Researcher: The target is a DUF4242 domain-containing protein from Actinomycetes, possibly just one domain of it. Its site spans helices, loops and a little strand, and the binder is an antibody Fv.

Target sequence: MPRMVITHDVVEIERWLKGKDERAAALGAVGSDVTDFVAADGSTRIAVSATIHDRAALQALIDAPPPEVLAQMESHGVVPPLTVYVEQ

Starting design: VH: QVQLVQSGAEVKKPGASVKVSCKASGYTFTMHYMNWVRQAPRQGLEWMGMINLYNGDTRYAQKFKDRVTMTRDTSTSTVYMELSSLRSEDTAVYYCARKPGLTFSTGKSDYWGQGTLVTVSS VL: DIVMTQTPLSLSVTPGQPASISCRSSESLENFWDGNDLYWYLHKPGQPPQLLIYLASNRASGVPDRFSGSGSGTDFTLKISRVEAEDVGVYYCMQSITGRPTFGGGTKVEIK

Predicted complex (target, then binder):
């Protein structure tokens, strides 16, 4: 099953990190092993990696996130756009 | 409820510019993109470009890239499309259309404005 | 740019009968997600366009189940199982595989 990495900016690192369990739960329907990364250079750029079980469902989530997911992302300080990387 | 309300019809002369506005309400404005699509009389739909409403980044159709500018004002939740060097073939109804999603990659436009007729005549 | 070709240019359908619209693209619309970046819109008289089908086969919210989309690669079909009076308008397919969408020429559907 492929790994995937999503990168984006956040308003504030600590605020985003507090959302870890909510993100893992939100992604639990489409993937597993959700891991958060912060930029080593002290910027507010982050990454999330996961093992993806359902590529089509993840596409639907990224392309048409439900209102509750958008609200969660806003509460975590997510700054779009997202950049998506897929294991080759 | 999601609403996109566009500015009123305009009559312009060839060589002028037009700036159409699209005011959004009922959703988190900056977590979306906005497409602009037009339809000339007796013709089909034509995509003009889109703008990332969070950061203002744009992607334009090649046909329009030298004449179109898309901007947004996050404080008023309003998107603008300006088309310069107007010609008679630019006479069309211009639509804004919300694109959900977190990347540039989707073509899904779920809510559309009412349309703005721009007439270019001498 | 990717060229989208729709057939037929128009349909005249007896109410309650099926309709089928073909859309062909000059390049494959298969995306990296194992889906197809193909969309169907309906433009009714006096209204803005509305999304019917996204990613080739998914109905948009509020779209009746008499509408279905199918196909992959370069060959796609929109079917209406029983055409109703409210279905009159021009149907457009659209691709966005490159992030620069292009529309088909449209198929006008009328009731006869």
């Amino acid at each position: 099953m492929p790994r995937m990495v999503i990168t984006h900016d956040v308003v504030e690192i600590e605020r985003w990190l507090k959302g870890k369990d909510e993100r893992a739960a939100a992604l639990g329907a489409v993937g597993s092993d959700v891991t958060d990364f912060v930029a080593a250079d002290g910027s507010t750029r982050i990454a999330v990696s996961a093992t993806i079980h359902d590529r089509a469902a993840l596409q639907a989530l990224i392309d048409a996130p439900p209102p509750e997911v958008l609200a969660q992302m806003e509460s975590h300080g997510v700054v779009p756009p997202l950049t998506v990387y897929v294991e080759q | 409820q999601v609403q996109l309300v566009q500015s009123g019809a305009e009559v312009k002369k060839p060589g002028a510019s037009v700036k159409v506005s699209c005011k959004a309400s009922g959703y988190t404005f900056t977590m979306h993109y906005m497409n602009w699509v037009r339809q000339a009389p007796r013709q089909g739909l034509e995509w003009m470009g889109m703008i990332n409403l969070y950061n203002g980044d744009t992607r334009y159709a090649q046909k329009f890239k030298d004449r179109v500018t898309m901007t947004r004002d996050t404080s008023t939740s309003t998107v603008y499309m300006e088309l310069s060097s107007l010609r008679s073939e630019d006479t069309a109804v211009y639509y804004c259309a919300r694109k959900p999603g977190l990347t540039f990659s989707t073509g899904k436009s779920d809510y559309w404005g009412q349309g703005t007729l721009v007439t270019v005549s001498s | 740019d990717i060229v989208m070709t729709q057939t037929p240019l128009s349909l005249s359908v007896t109410p309650g009968q099926p309709a089928s619209i073909s859309c062909r693209s000059s390049e494959s619309l298969e995306n990296f997600w194992d889906g197809n970046d193909l969309y169907w819109y309906l433009h009714k008289p006096g209204q803005p366009p509305q999304l019917l089908i996204y990613l080739a086969s998914n109905r948009a919210s509020g779209v009746p189940d008499r509408f279905s989309g199918s196909g992959s690669g370069t060959d796609f079909t929109l079917k209406i199982s029983r055409v109703e009076a409210e279905d009159v308008g021009v149907y457009y397919c659209m691709q966005s595989i490159t992030g620069r969408p292009t529309f088909g020429g449209g198929t006008k559907v009328e009731i006869k």

How do they meet?

Modeller: Every structure and binding change here comes from a computational model, not from measurement. Binder residues carry HC or LC for heavy or light chain, numbered sequentially along each chain; unprefixed residues are the target's. HC L102 in CDR-H3 lies among I62, P65, M73 and L82, CDR-H1 and CDR-H2 approach P80, and CDR-L1 covers the helix around R55 and Q59.

Researcher: Taking that as the baseline, would LC F32→T make binding worse or better?

Modeller: Far worse, by prediction. LC F32 in CDR-L1 rests against V86 and hydrogen-bonds to R55 through its backbone. The candidate cannot be placed reliably, but a short, branched threonine probably lacks the reach to replace the ring.

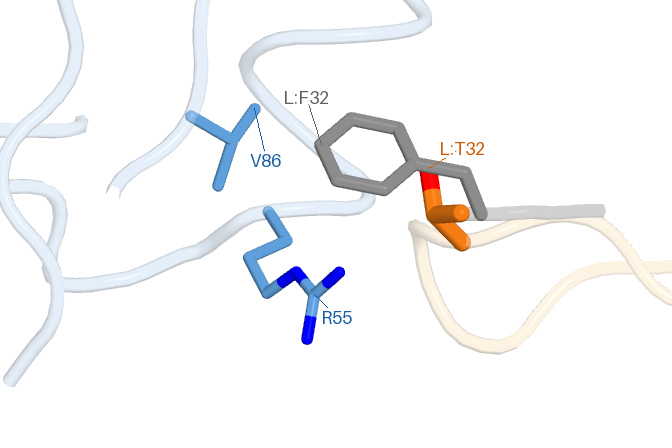
LC F32→T overlaid on the baseline's pose, with the old side chain gray, the new one orange and target R55 and V86 blue. These views use one predicted model apiece and draw its polar contacts as dashes; only those that persist from model to model count as bonds in the text.

Researcher: What happens to binding with HC Y33→R + LC D34→N?

Modeller: It is predicted to fall sharply. HC Y33 in CDR-H1 only grazes P81, while LC D34 in CDR-L1 forms a salt bridge with R55. No dependable structure emerges. Losing that charge pair could hurt, as could putting arginine beside a proline.

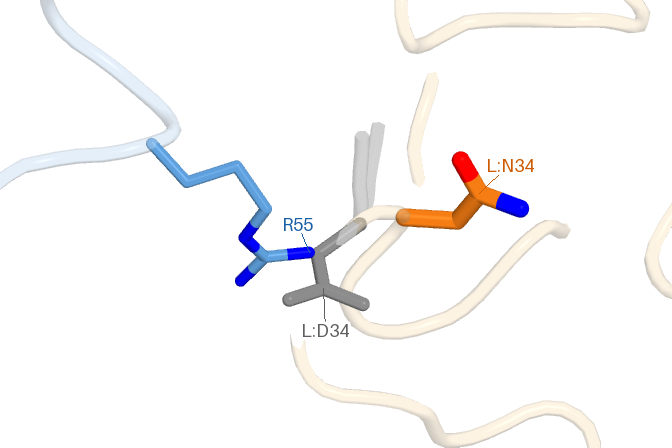
LC D34→N beside target R55.

Researcher: How would you categorise HC Y54→W + HC N55→G for affinity?

Modeller: Affinity-reducing, in the model. In CDR-H2, HC Y54 lies against V79 and P80, and HC N55 brushes P81. The new contacts are uncertain; a bulkier ring or a loop loosened by glycine might spoil the fit.

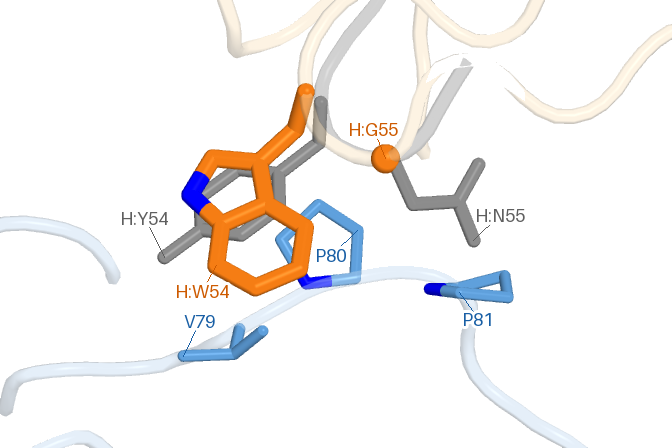
HC Y54→W + HC N55→G overlaid on the baseline's pose, with target V79, P80 and P81.

Researcher: Is HC T106→G worth pursuing?

Modeller: Yes, it is predicted to bind better and becomes the baseline. The CDR-H3 threonine presses on D63, which glycine hardly reaches. Elsewhere, LC N31 and LC D37 gain hydrogen bonds to Q59, although LC D37 also comes near the similarly charged D63. Removing the side chain may let the light chain settle closer.

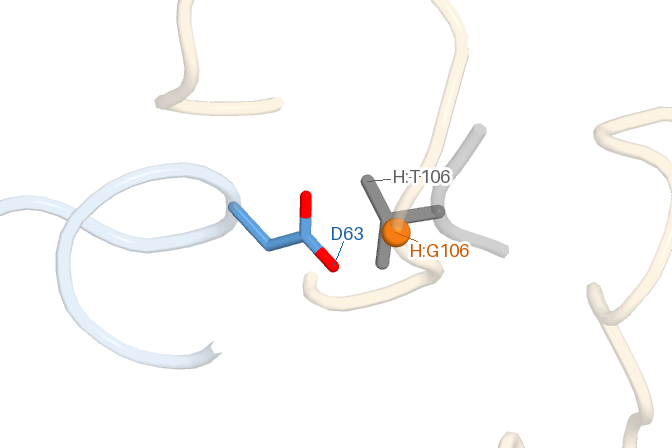
HC T106→G beside target D63.

Researcher: Should HC T30→V be avoided?

Modeller: Not necessarily; it is modelled as neutral, so the baseline stays. Either residue at this CDR-H1 position merely skims P80, so exchanging a hydroxyl for a methyl presumably matters little.

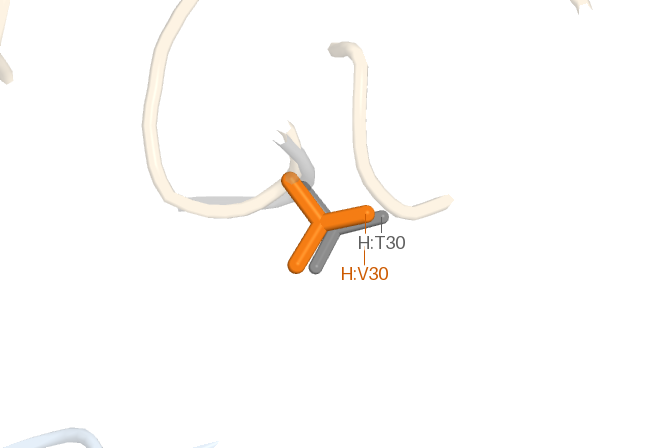
HC T30→V, with no target residue near enough to draw.

Researcher: Would HC M31→I + HC T103→W + LC F32→T weaken or strengthen binding?

Modeller: Weaken it greatly, the model says, leaving no trustworthy pose. In the baseline, HC M31 in CDR-H1 contacts L70 and P80, HC T103 in CDR-H3 meets L82, and LC F32 meets V86. The light-chain mutation is already damaging alone and could explain the loss, so the other two cannot be judged.

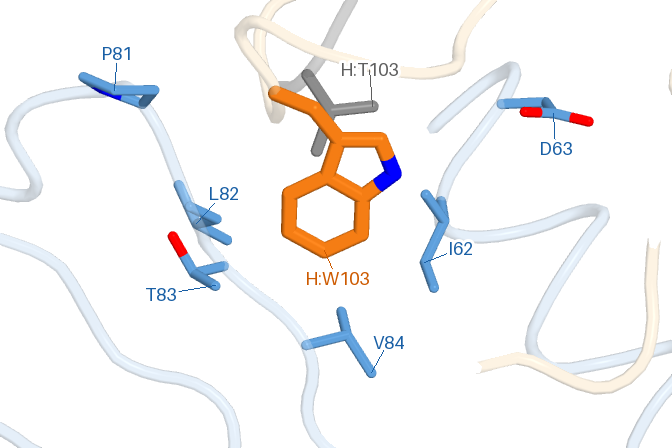
HC T103→W among target I62, D63, P81 and L82.

Researcher: What does HC Y33→K + HC N52→H + HC Y54→H do to binding?

Modeller: It is expected to drop steeply. HC Y33 and CDR-H2's HC N52 sit lightly against P81, and HC Y54 leans on V79. The replacements' positions are unresolved, but trading tyrosines for charged or more polar groups plausibly suits this nonpolar loop poorly.

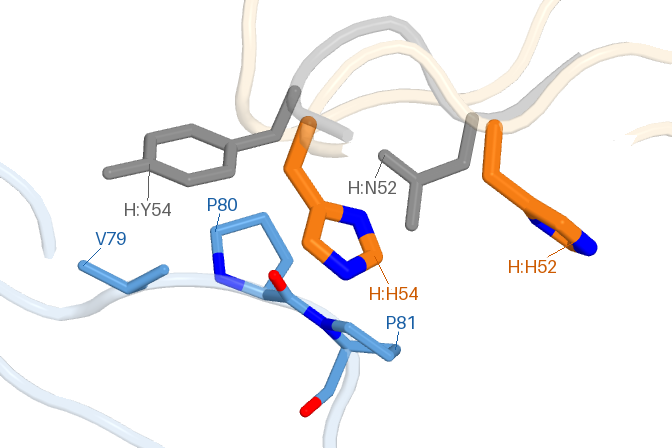
HC Y54→H + HC N52→H overlaid on the baseline's pose, with target V79, P80 and P81.

Researcher: Is HC N52→D + LC W33→F affinity-enhancing, reducing or neutral?

Modeller: Strongly reducing, as computed. HC N52 borders P80 and P81, while LC W33 in CDR-L1 spreads across R55, L58, Q59, I62 and V84. Without a credible pose, I cannot separate the cost of a charge near the prolines from that of a smaller ring.

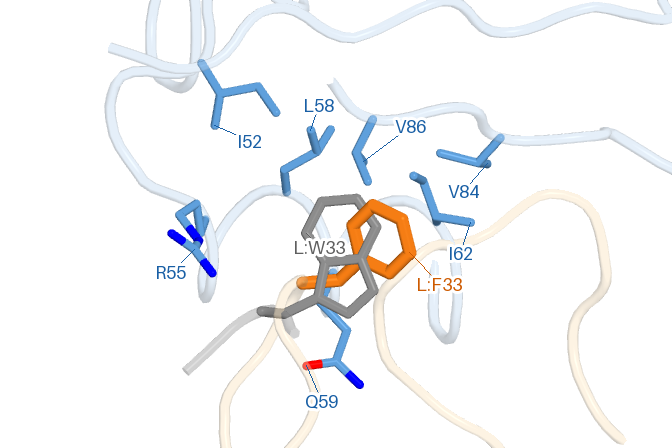
LC W33→F overlaid on the baseline's pose, with target R55, L58, Q59, I62 and V84.

Researcher: Does HC H32→L + HC K108→Y merit pursuing?

Modeller: Yes, predicted binding improves, and both enter the baseline. HC H32 in CDR-H1 touches L70, whereas leucine makes no stable contact here. HC K108 in CDR-H3 rests on A64, which tyrosine only grazes. These contacts do not explain the gain, and neither mutation can take sole credit.

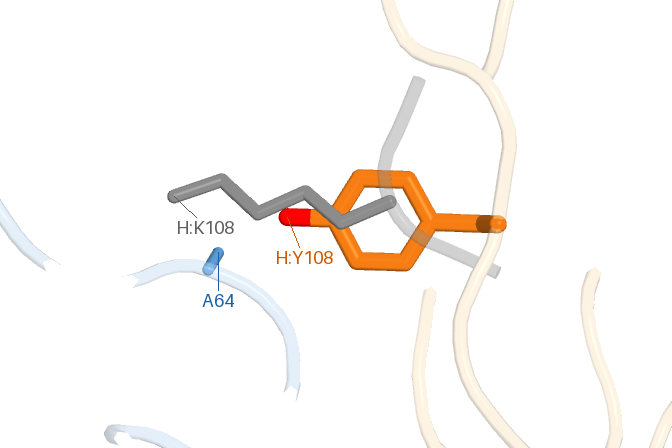
HC K108→Y beside target A64.

Researcher: Is HC L102→W one to avoid?

Modeller: Yes, modelled binding drops. Leucine fits among I62, P65, M73 and L82, pairing its backbone with those of I62 and L82. Tryptophan still hydrogen-bonds to both and reaches V78 and P80, but leaves P65; LC W33 also picks up M4. This hydrophobic hollow seems better sized for leucine.

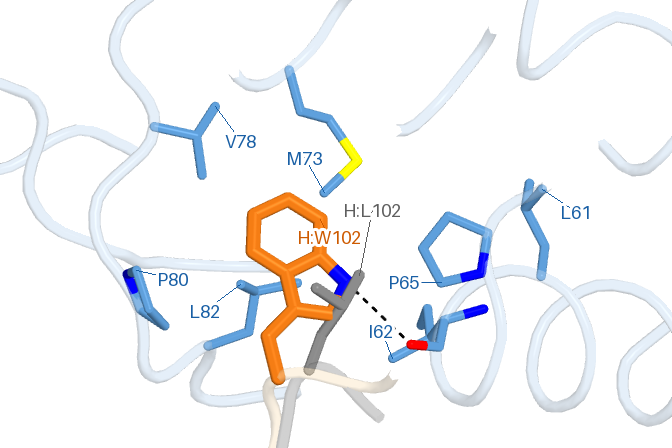
HC L102→W among target I62, P65, M73, V78, P80 and L82.

Researcher: Hypothetically, would HC Y33→F + HC P100→Y bind worse or better?

Modeller: Neither, by prediction, so the baseline holds. Both original residues make only glancing contact. HC F33 lies against P80 and P81, while HC Y100 in CDR-H3 covers A64, P65 and L70 and hydrogen-bonds to the P65 backbone. LC Y54 also meets A64, but HC G101 loses its backbone bond with D63, perhaps offsetting these additions.

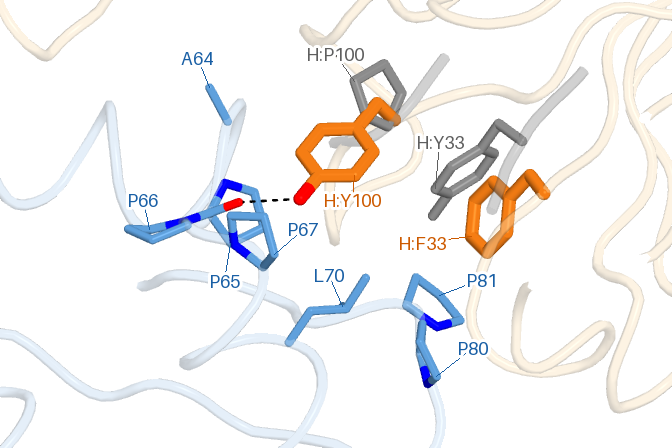
HC P100→Y + HC Y33→F with target A64, P65, L70, P80 and P81.

Researcher: What happens with HC Y33→F alone?

Modeller: Binding is expected to stay put, and tyrosine remains. Either ring just brushes P81, suggesting that the hydroxyl contributes little.

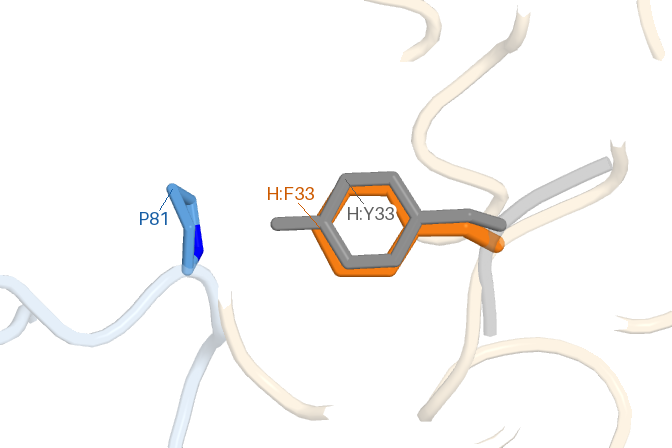
HC Y33→F beside target P81.

Researcher: Categorise HC P100→Y + HC F104→I + LC W33→F.

Modeller: Affinity-enhancing in the model, and all three join the baseline. HC Y100 again covers A64, P65 and L70 and bonds to the P65 backbone, while the HC G101 bond is lost. HC I104 in CDR-H3 keeps phenylalanine's contact with P81. LC F33 retains R55, L58 and Q59 but releases I62 and V84, and HC Y54 gains V11. The smaller side chains may help accommodate the new tyrosine, though none is isolated. Since LC F33 is tolerated here, HC N52→D looks the likelier culprit in the earlier pair.

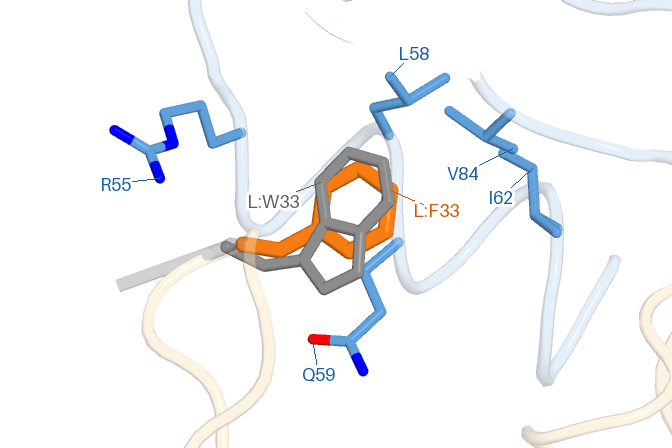
LC W33→F with target R55, L58, Q59, I62 and V84.

Researcher: Is the HC N52→S + LC F32→Y candidate worth pursuing?

Modeller: Not for binding; the prediction is about unchanged, and neither is kept. HC N52 by now hydrogen-bonds to the P80 backbone, a link serine loses. LC Y32 preserves phenylalanine's contacts with R55 and V86, and HC Y108 settles against A64. The similar ring appears acceptable, and the other changes may cancel.

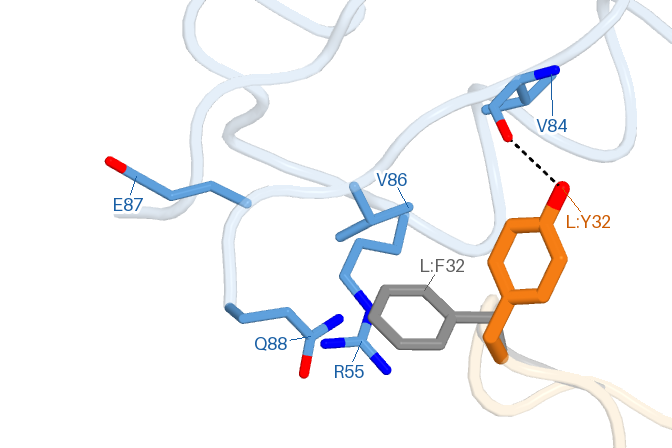
LC F32→Y with target R55, V84 and V86.

Researcher: Should HC L32→H + LC G35→S be avoided?

Modeller: No, it boosts predicted binding and becomes the baseline. HC L32, now resting on L70, reverts to a histidine that skims L70 and P80. In CDR-L1, serine hydrogen-bonds to Q59, which glycine scarcely reaches. The backbones of HC L102 and HC T103 gain bonds to D63, HC L102 shifts from P65 to P80, and LC D37 no longer crowds D63's negative charge. Better polar pairing could explain the gain, but the credit belongs to the pair.

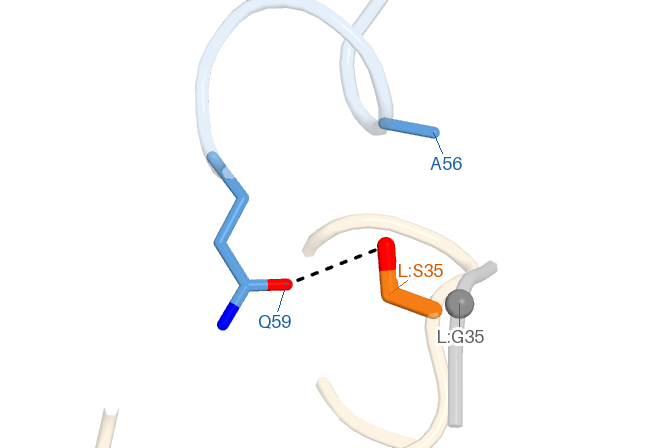
LC G35→S beside target A56 and Q59.

Researcher: Would HC N52→W + LC F33→S + LC S35→Y make it worse or better?

Modeller: Much worse, as modelled. HC W52 keeps the P80 bond and spreads over V79 to P81. LC Y35 trades serine's Q59 bond for one to the A56 backbone and lies along the helix. LC S33 bonds to Q59 but abandons the ring's contacts with R55, L58 and V84. The CDR-H3 backbone bonds to D63 vanish, and LC D37 nears D63 again. The added bulk apparently cannot repay those losses.

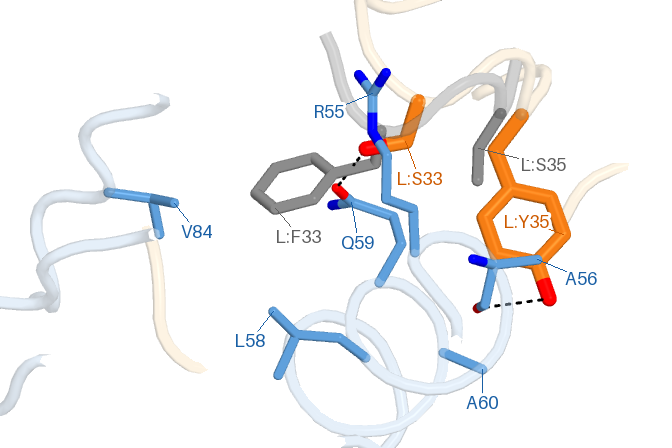
LC F33→S + LC S35→Y with target R55, A56, L58, Q59, A60 and V84.

Researcher: What happens to binding with HC G107→K + LC F32→W?

Modeller: It is predicted to fall a long way. In CDR-H3, lysine presses on D63, which glycine only brushes. LC W32 keeps the backbone bond to R55 and adds packing against P2, R55 and V86. However, HC L102 and HC T103 lose their backbone bonds to D63, along with their respective contacts with P80 and I62. Either larger residue might be displacing CDR-H3.

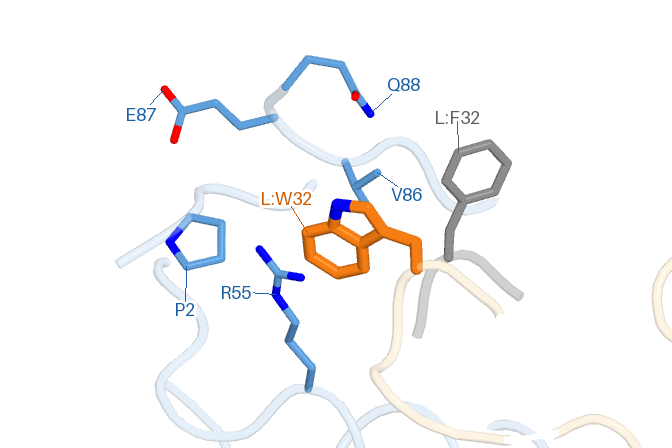
LC F32→W with target P2, R55 and V86.

Researcher: Which candidate is best overall?

Modeller: The one carrying HC P100→Y + HC F104→I + HC T106→G + HC K108→Y + LC W33→F + LC G35→S, with HC H32 restored. It is predicted to bind far better than the start, with a confidently modelled interface.

Final design: VH: QVQLVQSGAEVKKPGASVKVSCKASGYTFTMHYMNWVRQAPRQGLEWMGMINLYNGDTRYAQKFKDRVTMTRDTSTSTVYMELSSLRSEDTAVYYCARKYGLTISGGYSDYWGQGTLVTVSS VL: DIVMTQTPLSLSVTPGQPASISCRSSESLENFFDSNDLYWYLHKPGQPPQLLIYLASNRASGVPDRFSGSGSGTDFTLKISRVEAEDVGVYYCMQSITGRPTFGGGTKVEIK

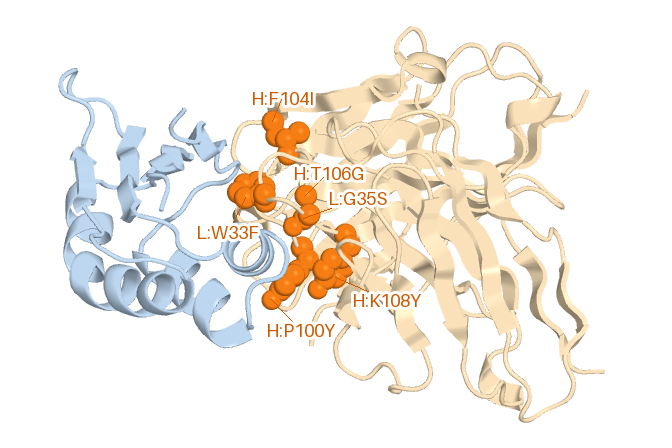
The final complex, with the target pale blue, the binder pale orange and side chains that differ from the start as orange spheres.

Researcher: What does this target want from a binder?

Modeller: The predictions favor a CDR-H3 anchored by HC L102, its side chain among I62, M73, P80 and L82 and its backbone bonded to I62, D63 and L82. HC T103 adds bonds to D63, and glycine at HC 106 is the only gain shown in isolation. HC Y100 and HC Y108 near A64, and HC I104 on P81, are favored within combinations.

On the light chain, they favor phenylalanine or tyrosine at LC 32, an aromatic ring at LC 33 against R55 and L58, and polar partners for Q59 at LC 31, LC 35 and LC 37. Keeping LC D34 acidic looks prudent, as does retaining HC M31 against L70 and aromatic rings at HC 33 and HC 54 beside V79 to P81.

They disfavor threonine at LC 32 and tryptophan at HC 102. Less certainly, because the mutations come in groups, they disfavor charges beside P80 and P81, serine at LC 33, and extra bulk at HC 107 or tryptophan at LC 32. Side chains that fit while preserving the central backbone bonds tend to fare better in these predictions than those that simply touch more of the target.